User: The target is a DUF4183 domain-containing protein from Bacillales.

Target sequence: MPIIHRYFYIVTADLDLTNGVTLPATLFWNDNADNITEFTLFSPNGYVNLYINAVMQEGGIYTITPAALTIVPYNATLYRGTPIIIESLGFMTN

Starting binder: QLFMSEEEFKKYYKLKIKKEGLSKEEALEVLKKYLENIQKNGATEAQLKSHEWMAKAIEEYFQ

Structure prediction before any mutation:
């Protein structure tokens, strides 16, 4: 059975992605609207989906650690108000 | 493009409204400003869809 943790953040000021961006986990809230200090990740026995404006992003355009989400350089701007959602999935071994 | 579910998206947007304590008027103003920003350079399908779902979330939250 999968274990699913979801985290969300609404961009508070325009983010220029030209040189990439690193977003600390502390910007995000969980399903209970609690502030978090770290993402719960299940690697190597799980994976992460990233949604920007409700659209799932290819895994090669970002990395994630318990402390932060990093988006690689890209020629675009994430405008204030843009929703960013992280979905961390884990699988039970058994 | 692979969209997350509309219901999950609206759930998280309602949590934002609740956490920030926004009035309906404040939420609608934020939405208006977002639409203005995304239209400056030709809004993408994703931006327009998320805007549509934000509007529905606001309507549902304040019913």
């Amino acid at each position: 059975m999968p274990i699913i943790h979801r985290y969300f953040y609404i961009v508070t000021a325009d983010l220029d992605l030209t040189n990439g961006v690193t977003l600390p986990a502390t910007l995000f809230w969980n399903d209970n609207a609690d502030n978090i200090t770290e993402f719960t990740l299940f690697s190597p026995n799980g994976y992460v989906n990233l949604y920007i404006n409700a659209v799932m992003q290819e895994g090669g355009i970002y990395t994630i650690t318990p402390a932060a989400l990093t988006i690689v350089p890209y020629n675009a701007t994430l405008y204030r108000g843009t929703p960013i959602i992280i979905e961390s999935l884990g699988f039970m071994t058994n | 493009q692979l969209f997350m579910s509309e219901e999950e998206f609206k759930k998280y947007y309602k949590l934002k409204i609740k956490k920030e304590g926004l009035s309906k008027e404040e939420a609608l103003e934020v939405l208006k400003k977002y639409l203005e920003n995304i239209q400056k350079n030709g809004a993408t399908e994703a931006q327009l869809k998320s805007h549509e779902w934000m509007a529905k979330a606001i309507e549902e939250y304040f019913q």

Advisor: All structures and binding effects here are computed rather than measured.

User: Is the binder mutation M54Q neutral for binding?

Advisor: No, it is predicted to be beneficial. Both side chains pack from helix 3 against target P83, so that contact doesn't explain the gain. Elsewhere, binder E20 reaches target W29, and binder Y34 reaches target T82. This mutant becomes the best design so far.

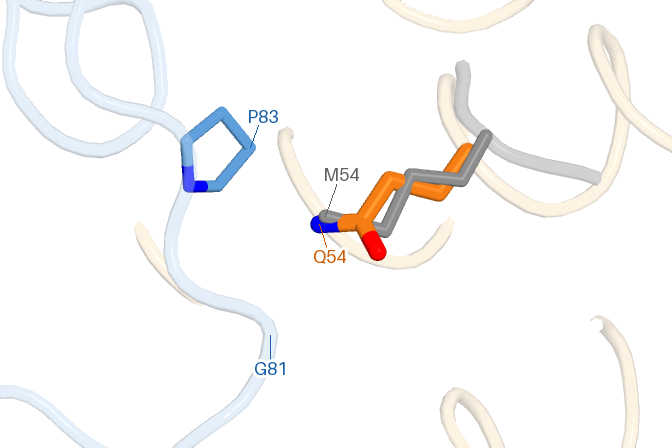
M54Q near target G81 and P83, with the old side chain gray, the new one orange and target residues blue. Each close-up shows one of several predicted models, with close polar atoms joined by dashes; some don't hold up in repeat predictions, and the text doesn't count them.

User: What is the expected outcome of Y34F?

Advisor: Probably much weaker binding. Y34, in helix 2, hydrogen-bonds to target N53 and rests against G81 and T82. Phenylalanine lacks the hydroxyl and meets target Y79 instead, as the binder shifts and its first two residues lose their contacts. The hydroxyl likely anchors the ring, so Y34 stays.

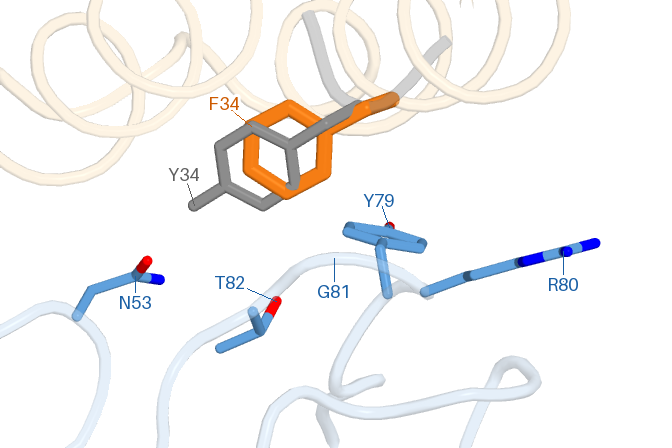
Y34F with target N53 and Y79 through T82.

User: Does the binder bind better with S50T?

Advisor: No, far worse in the prediction. S50, in helix 3, also hydrogen-bonds to target N53. Threonine keeps a hydroxyl, yet no reliable bound arrangement emerges. Its extra methyl may not fit, and serine is kept.

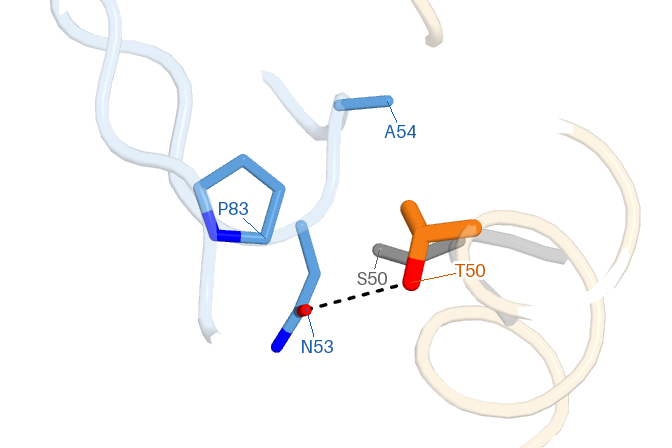
S50T with target N53, A54 and P83.

User: Is F9M a favourable change?

Advisor: No, it is computed to be unfavourable. F9, in helix 1, lies against target A54 and P83, while methionine keeps only P83. The binder moves, and its N-terminus leaves target V55 and M56. A rigid ring probably fills this hydrophobic spot better, so F9 remains.

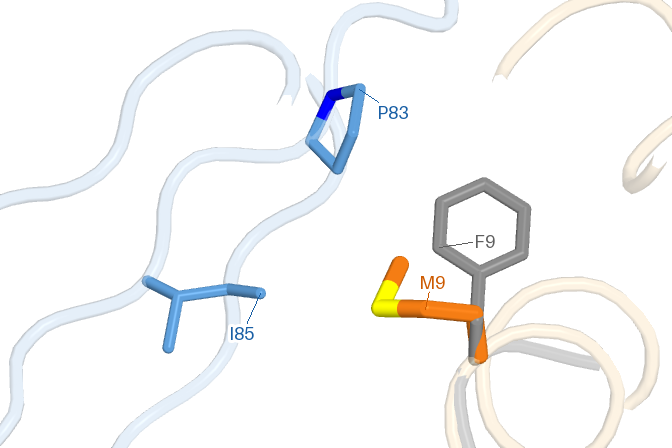
F9M with target P83 and I85, the old binder overlaid on the new pose.

User: Are E8M, K16R and A46L together neutral?

Advisor: No, they are predicted to be very detrimental. Binder E8 forms a salt bridge with target R6, binder K16 touches target I10 and W29, and binder A46 touches target V55. The mutant has no dependable pose, and the blame can't be assigned to one mutation. All three are dropped.

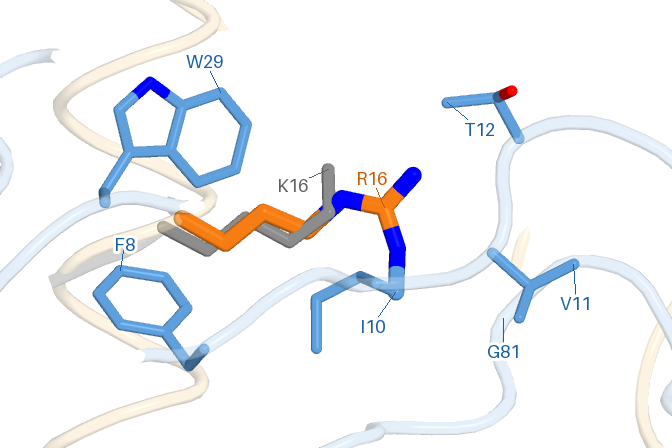
K16R with target F8, I10, V11, T12, W29 and G81.

User: What should I expect from Y12M, L15T and K16G?

Advisor: Probably improved binding. All lie in helix 1. Y12 contacts target R6, F8, D31 and I85, whereas methionine settles among the hydrophobic F8, I10 and I85. Position 15 trades target F8 and D31 for W29, keeping A33, and glycine largely gives up lysine's contacts with target I10 and W29. The binder shifts, so smaller side chains may let the helix reseat, though none can take sole credit. This is now the best design so far.

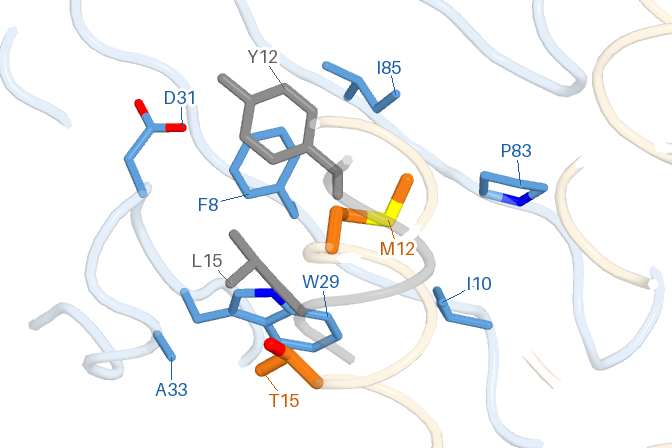
Y12M and L15T with target F8, I10, W29, D31, A33, P83 and I85.

User: Does it bind better with K11R, L22R and Q47L?

Advisor: No, it is modelled as far worse. Position 11 swaps a hydrogen bond to the backbone of target D31 for a salt bridge with that residue, but sits near the positive target R6. Binder L22 only grazes target R80, and arginine there puts like charges together. Position 47 moves from target V55 to the polar N53. Repulsion may contribute, and the set is discarded.

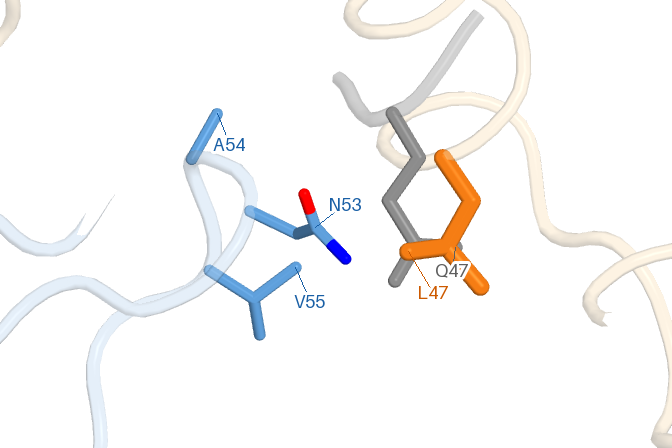
Q47L with target N53, A54 and V55.

User: Is the reversal Q54M favourable?

Advisor: It is predicted to be neutral. Glutamine now only brushes target G81 and P83, and methionine packs against P83. Glutamine's earlier advantage seems to depend on the surrounding design, but Q54 is retained.

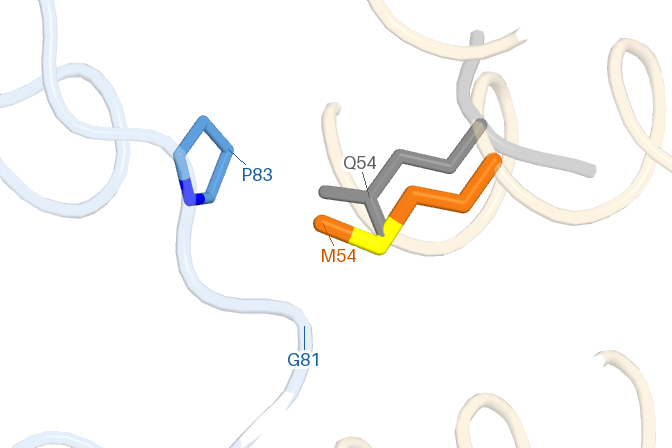
Q54M with target G81 and P83.

User: Is F3L a neutral change?

Advisor: No, it is expected to be detrimental. F3, in the N-terminal loop, currently packs against target Y51 and I85, while leucine finds no lasting contact. The ring's reach probably matters, so F3 stays.

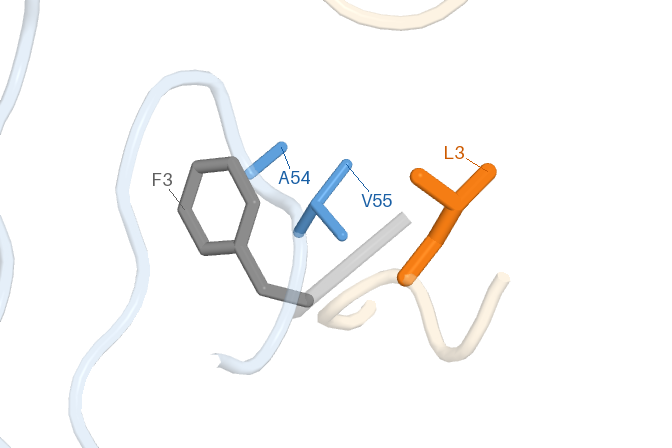
F3L with target A54 and V55, the old binder overlaid on the new pose.

User: What is the expected outcome of E8A?

Advisor: Probably unchanged binding. The salt bridge from helix 1 to target R6 disappears and the binder shifts, bringing its F9 and W53 onto target A54. The bridge appears dispensable, or the new packing offsets its loss. E8 is kept.

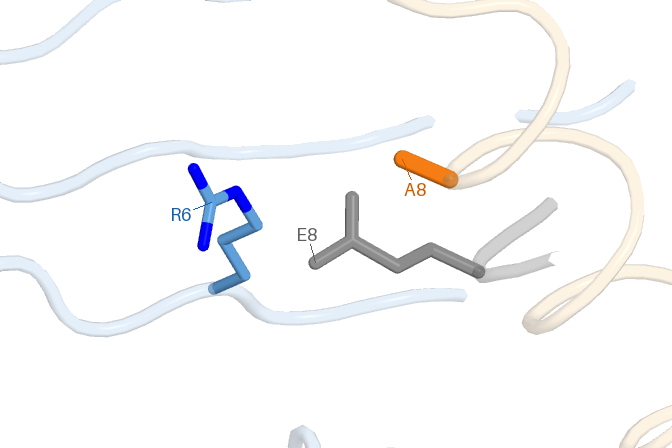
E8A with target R6.

User: Does it bind better with K33D?

Advisor: Yes, the prediction is better. K33, in helix 2, has no stable target contact, whereas aspartate forms a salt bridge with target R80. Charge complementarity is the likely reason. The pose also shifts: binder L2 regains its backbone hydrogen bond with target M56, and binder F3 moves from target Y51 to V55. This mutant becomes the best design so far.

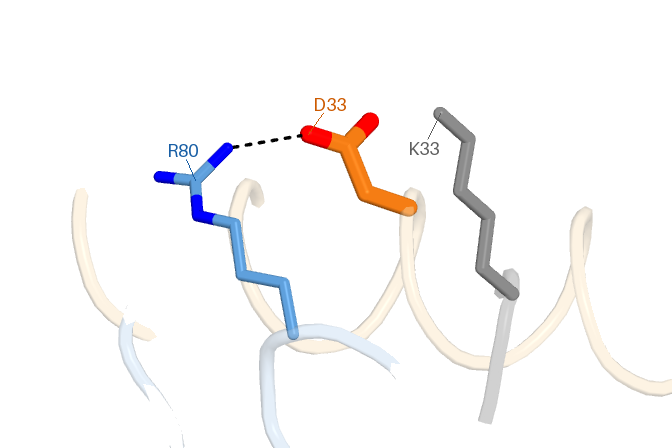
K33D with target R80.

User: Are Q1V, F3H and E20W favourable?

Advisor: No, they are computed to be strongly unfavourable. Valine loosens position 1's contact with target V55. Histidine leaves phenylalanine's packing on target A54 and V55 for Y51 and M56, and bonds to A54's backbone. Position 20 goes from skimming target W29 to packing on I10 and T12. Binder L2 and M4 lose their backbone hydrogen bonds, so a disrupted N-terminal pairing may be the cost. None is carried forward.

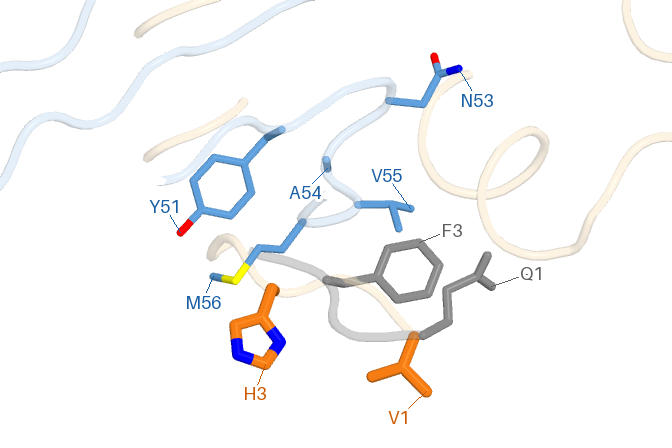
F3H and Q1V with target Y51 and N53 through M56.

User: Is the combination of L2A, F3L and Q47L neutral?

Advisor: No, binding is predicted to fall sharply. Alanine preserves position 2's contacts with target M56, but L3 keeps target V55 and loses A54. Position 47 goes from slight contact with target N53 and Y79 to packing on N53, and binder S50 loses its hydrogen bond there. That loss may add to the cost of F3L, so the set is left out.

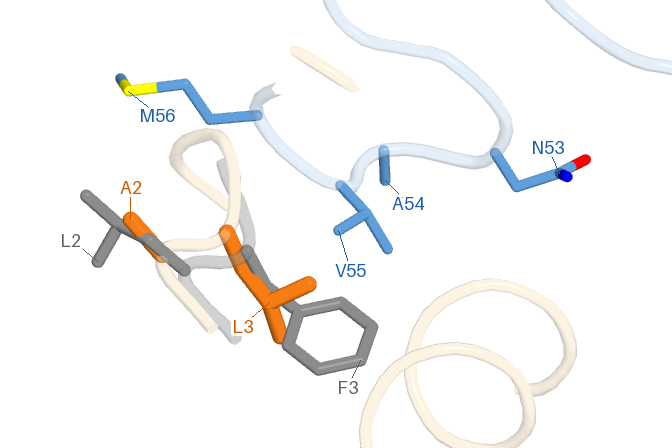
L2A and F3L with target N53 through M56.

User: What should I expect from M12F, T15A and S50H?

Advisor: Probably diminished binding. F12 keeps target F8 and I85 and adds I10 and P83, but loses R6, Y7 and D31. Alanine removes T15's hydrogen bond to target W29, and histidine exchanges S50's bond to target N53 for packing on A54. The binder shifts as well. The lost bonds are plausible causes, though neither is isolated, and the mutant is set aside.

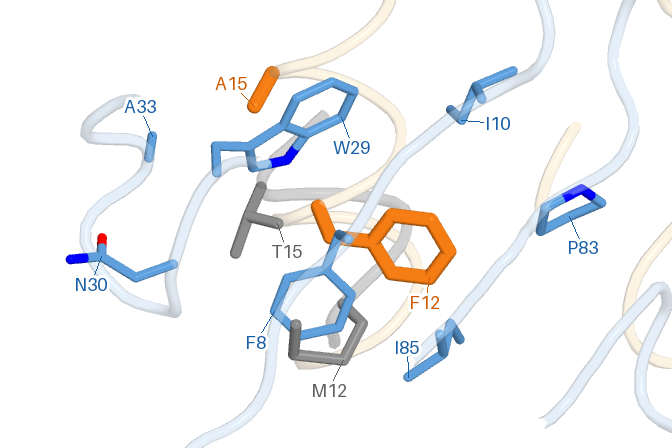
M12F and T15A with target F8, I10, W29, N30, A33, P83 and I85.

User: Does it bind better with K49I?

Advisor: No, about the same in the model. Neither side chain at this helix 3 position holds a target contact, which likely explains the tolerance. K49 stays.

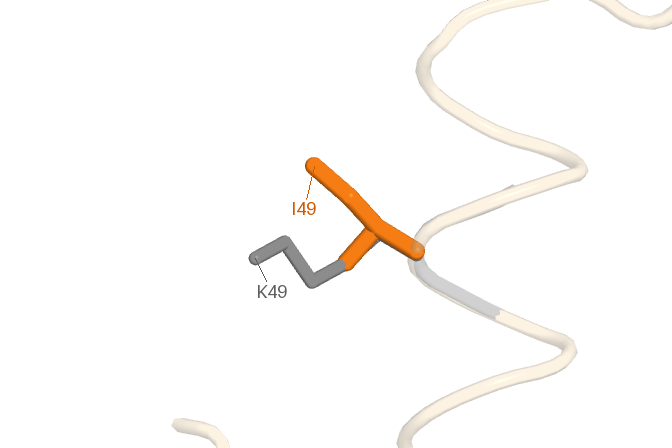
K49I, with no target residue close enough to draw.

User: Is K19P favourable?

Advisor: It is predicted to be neutral. Proline keeps this helix 1 position against target W29 and A33 but loses lysine's hydrogen bond to N35. Binder T15 also loses its bond to target W29, while binder Q54 gains one to the backbone of target G81, perhaps compensating. K19 is retained.

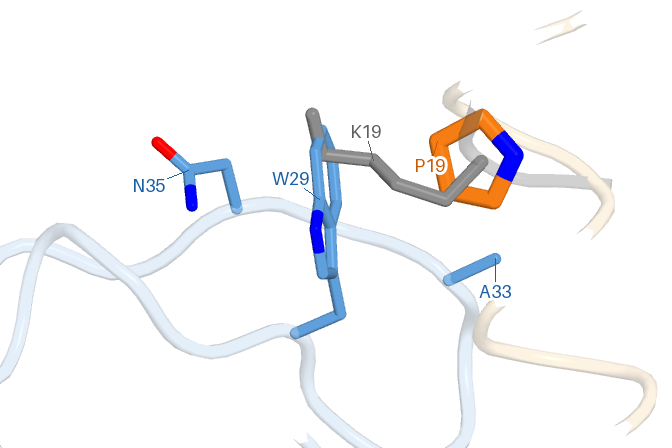
K19P with target W29, A33 and N35.

User: Which design is best overall?

Advisor: The one carrying Y12M, L15T, K16G, K33D and M54Q. It is predicted to bind far better than the start, with a confidently modelled interface.

Final binder: QLFMSEEEFKKMYKTGIKKEGLSKEEALEVLKDYLENIQKNGATEAQLKSHEWQAKAIEEYFQ

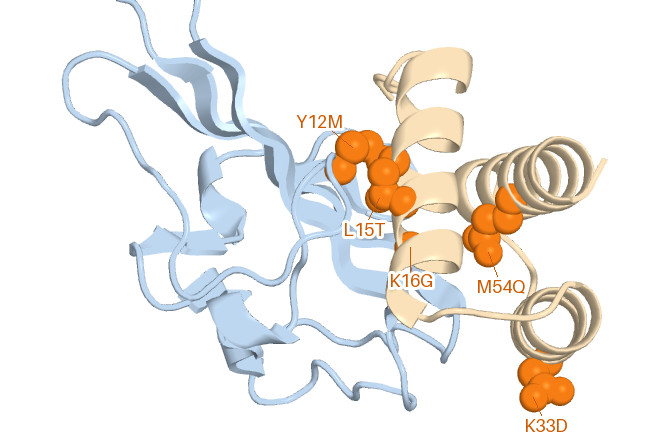
The final complex, with the target pale blue, the binder pale orange and side chains that differ from the start as orange spheres.

User: What does this target want from a binder?

Advisor: The predictions favor an N-terminal segment whose L2 and M4 pair backbones with target M56 and A54, and phenylalanines at binder positions 3 and 9 covering target A54, V55 and P83. Around target N53, they favor two hydroxyls, from binder Y34 and a small S50. Binder N37, I38 and N41 meet target Y79, though their importance is untested.

They also favor aspartate at binder position 33 opposite target R80, and M12, T15 and G16 as a group along the target's F8 and W29 surface. Binder positions 8, 19, 49 and 54 appear more forgiving.

The predictions argue against removing Y34's hydroxyl, enlarging S50, replacing either phenylalanine with an aliphatic side chain and, less certainly, placing arginines near target R6 and R80.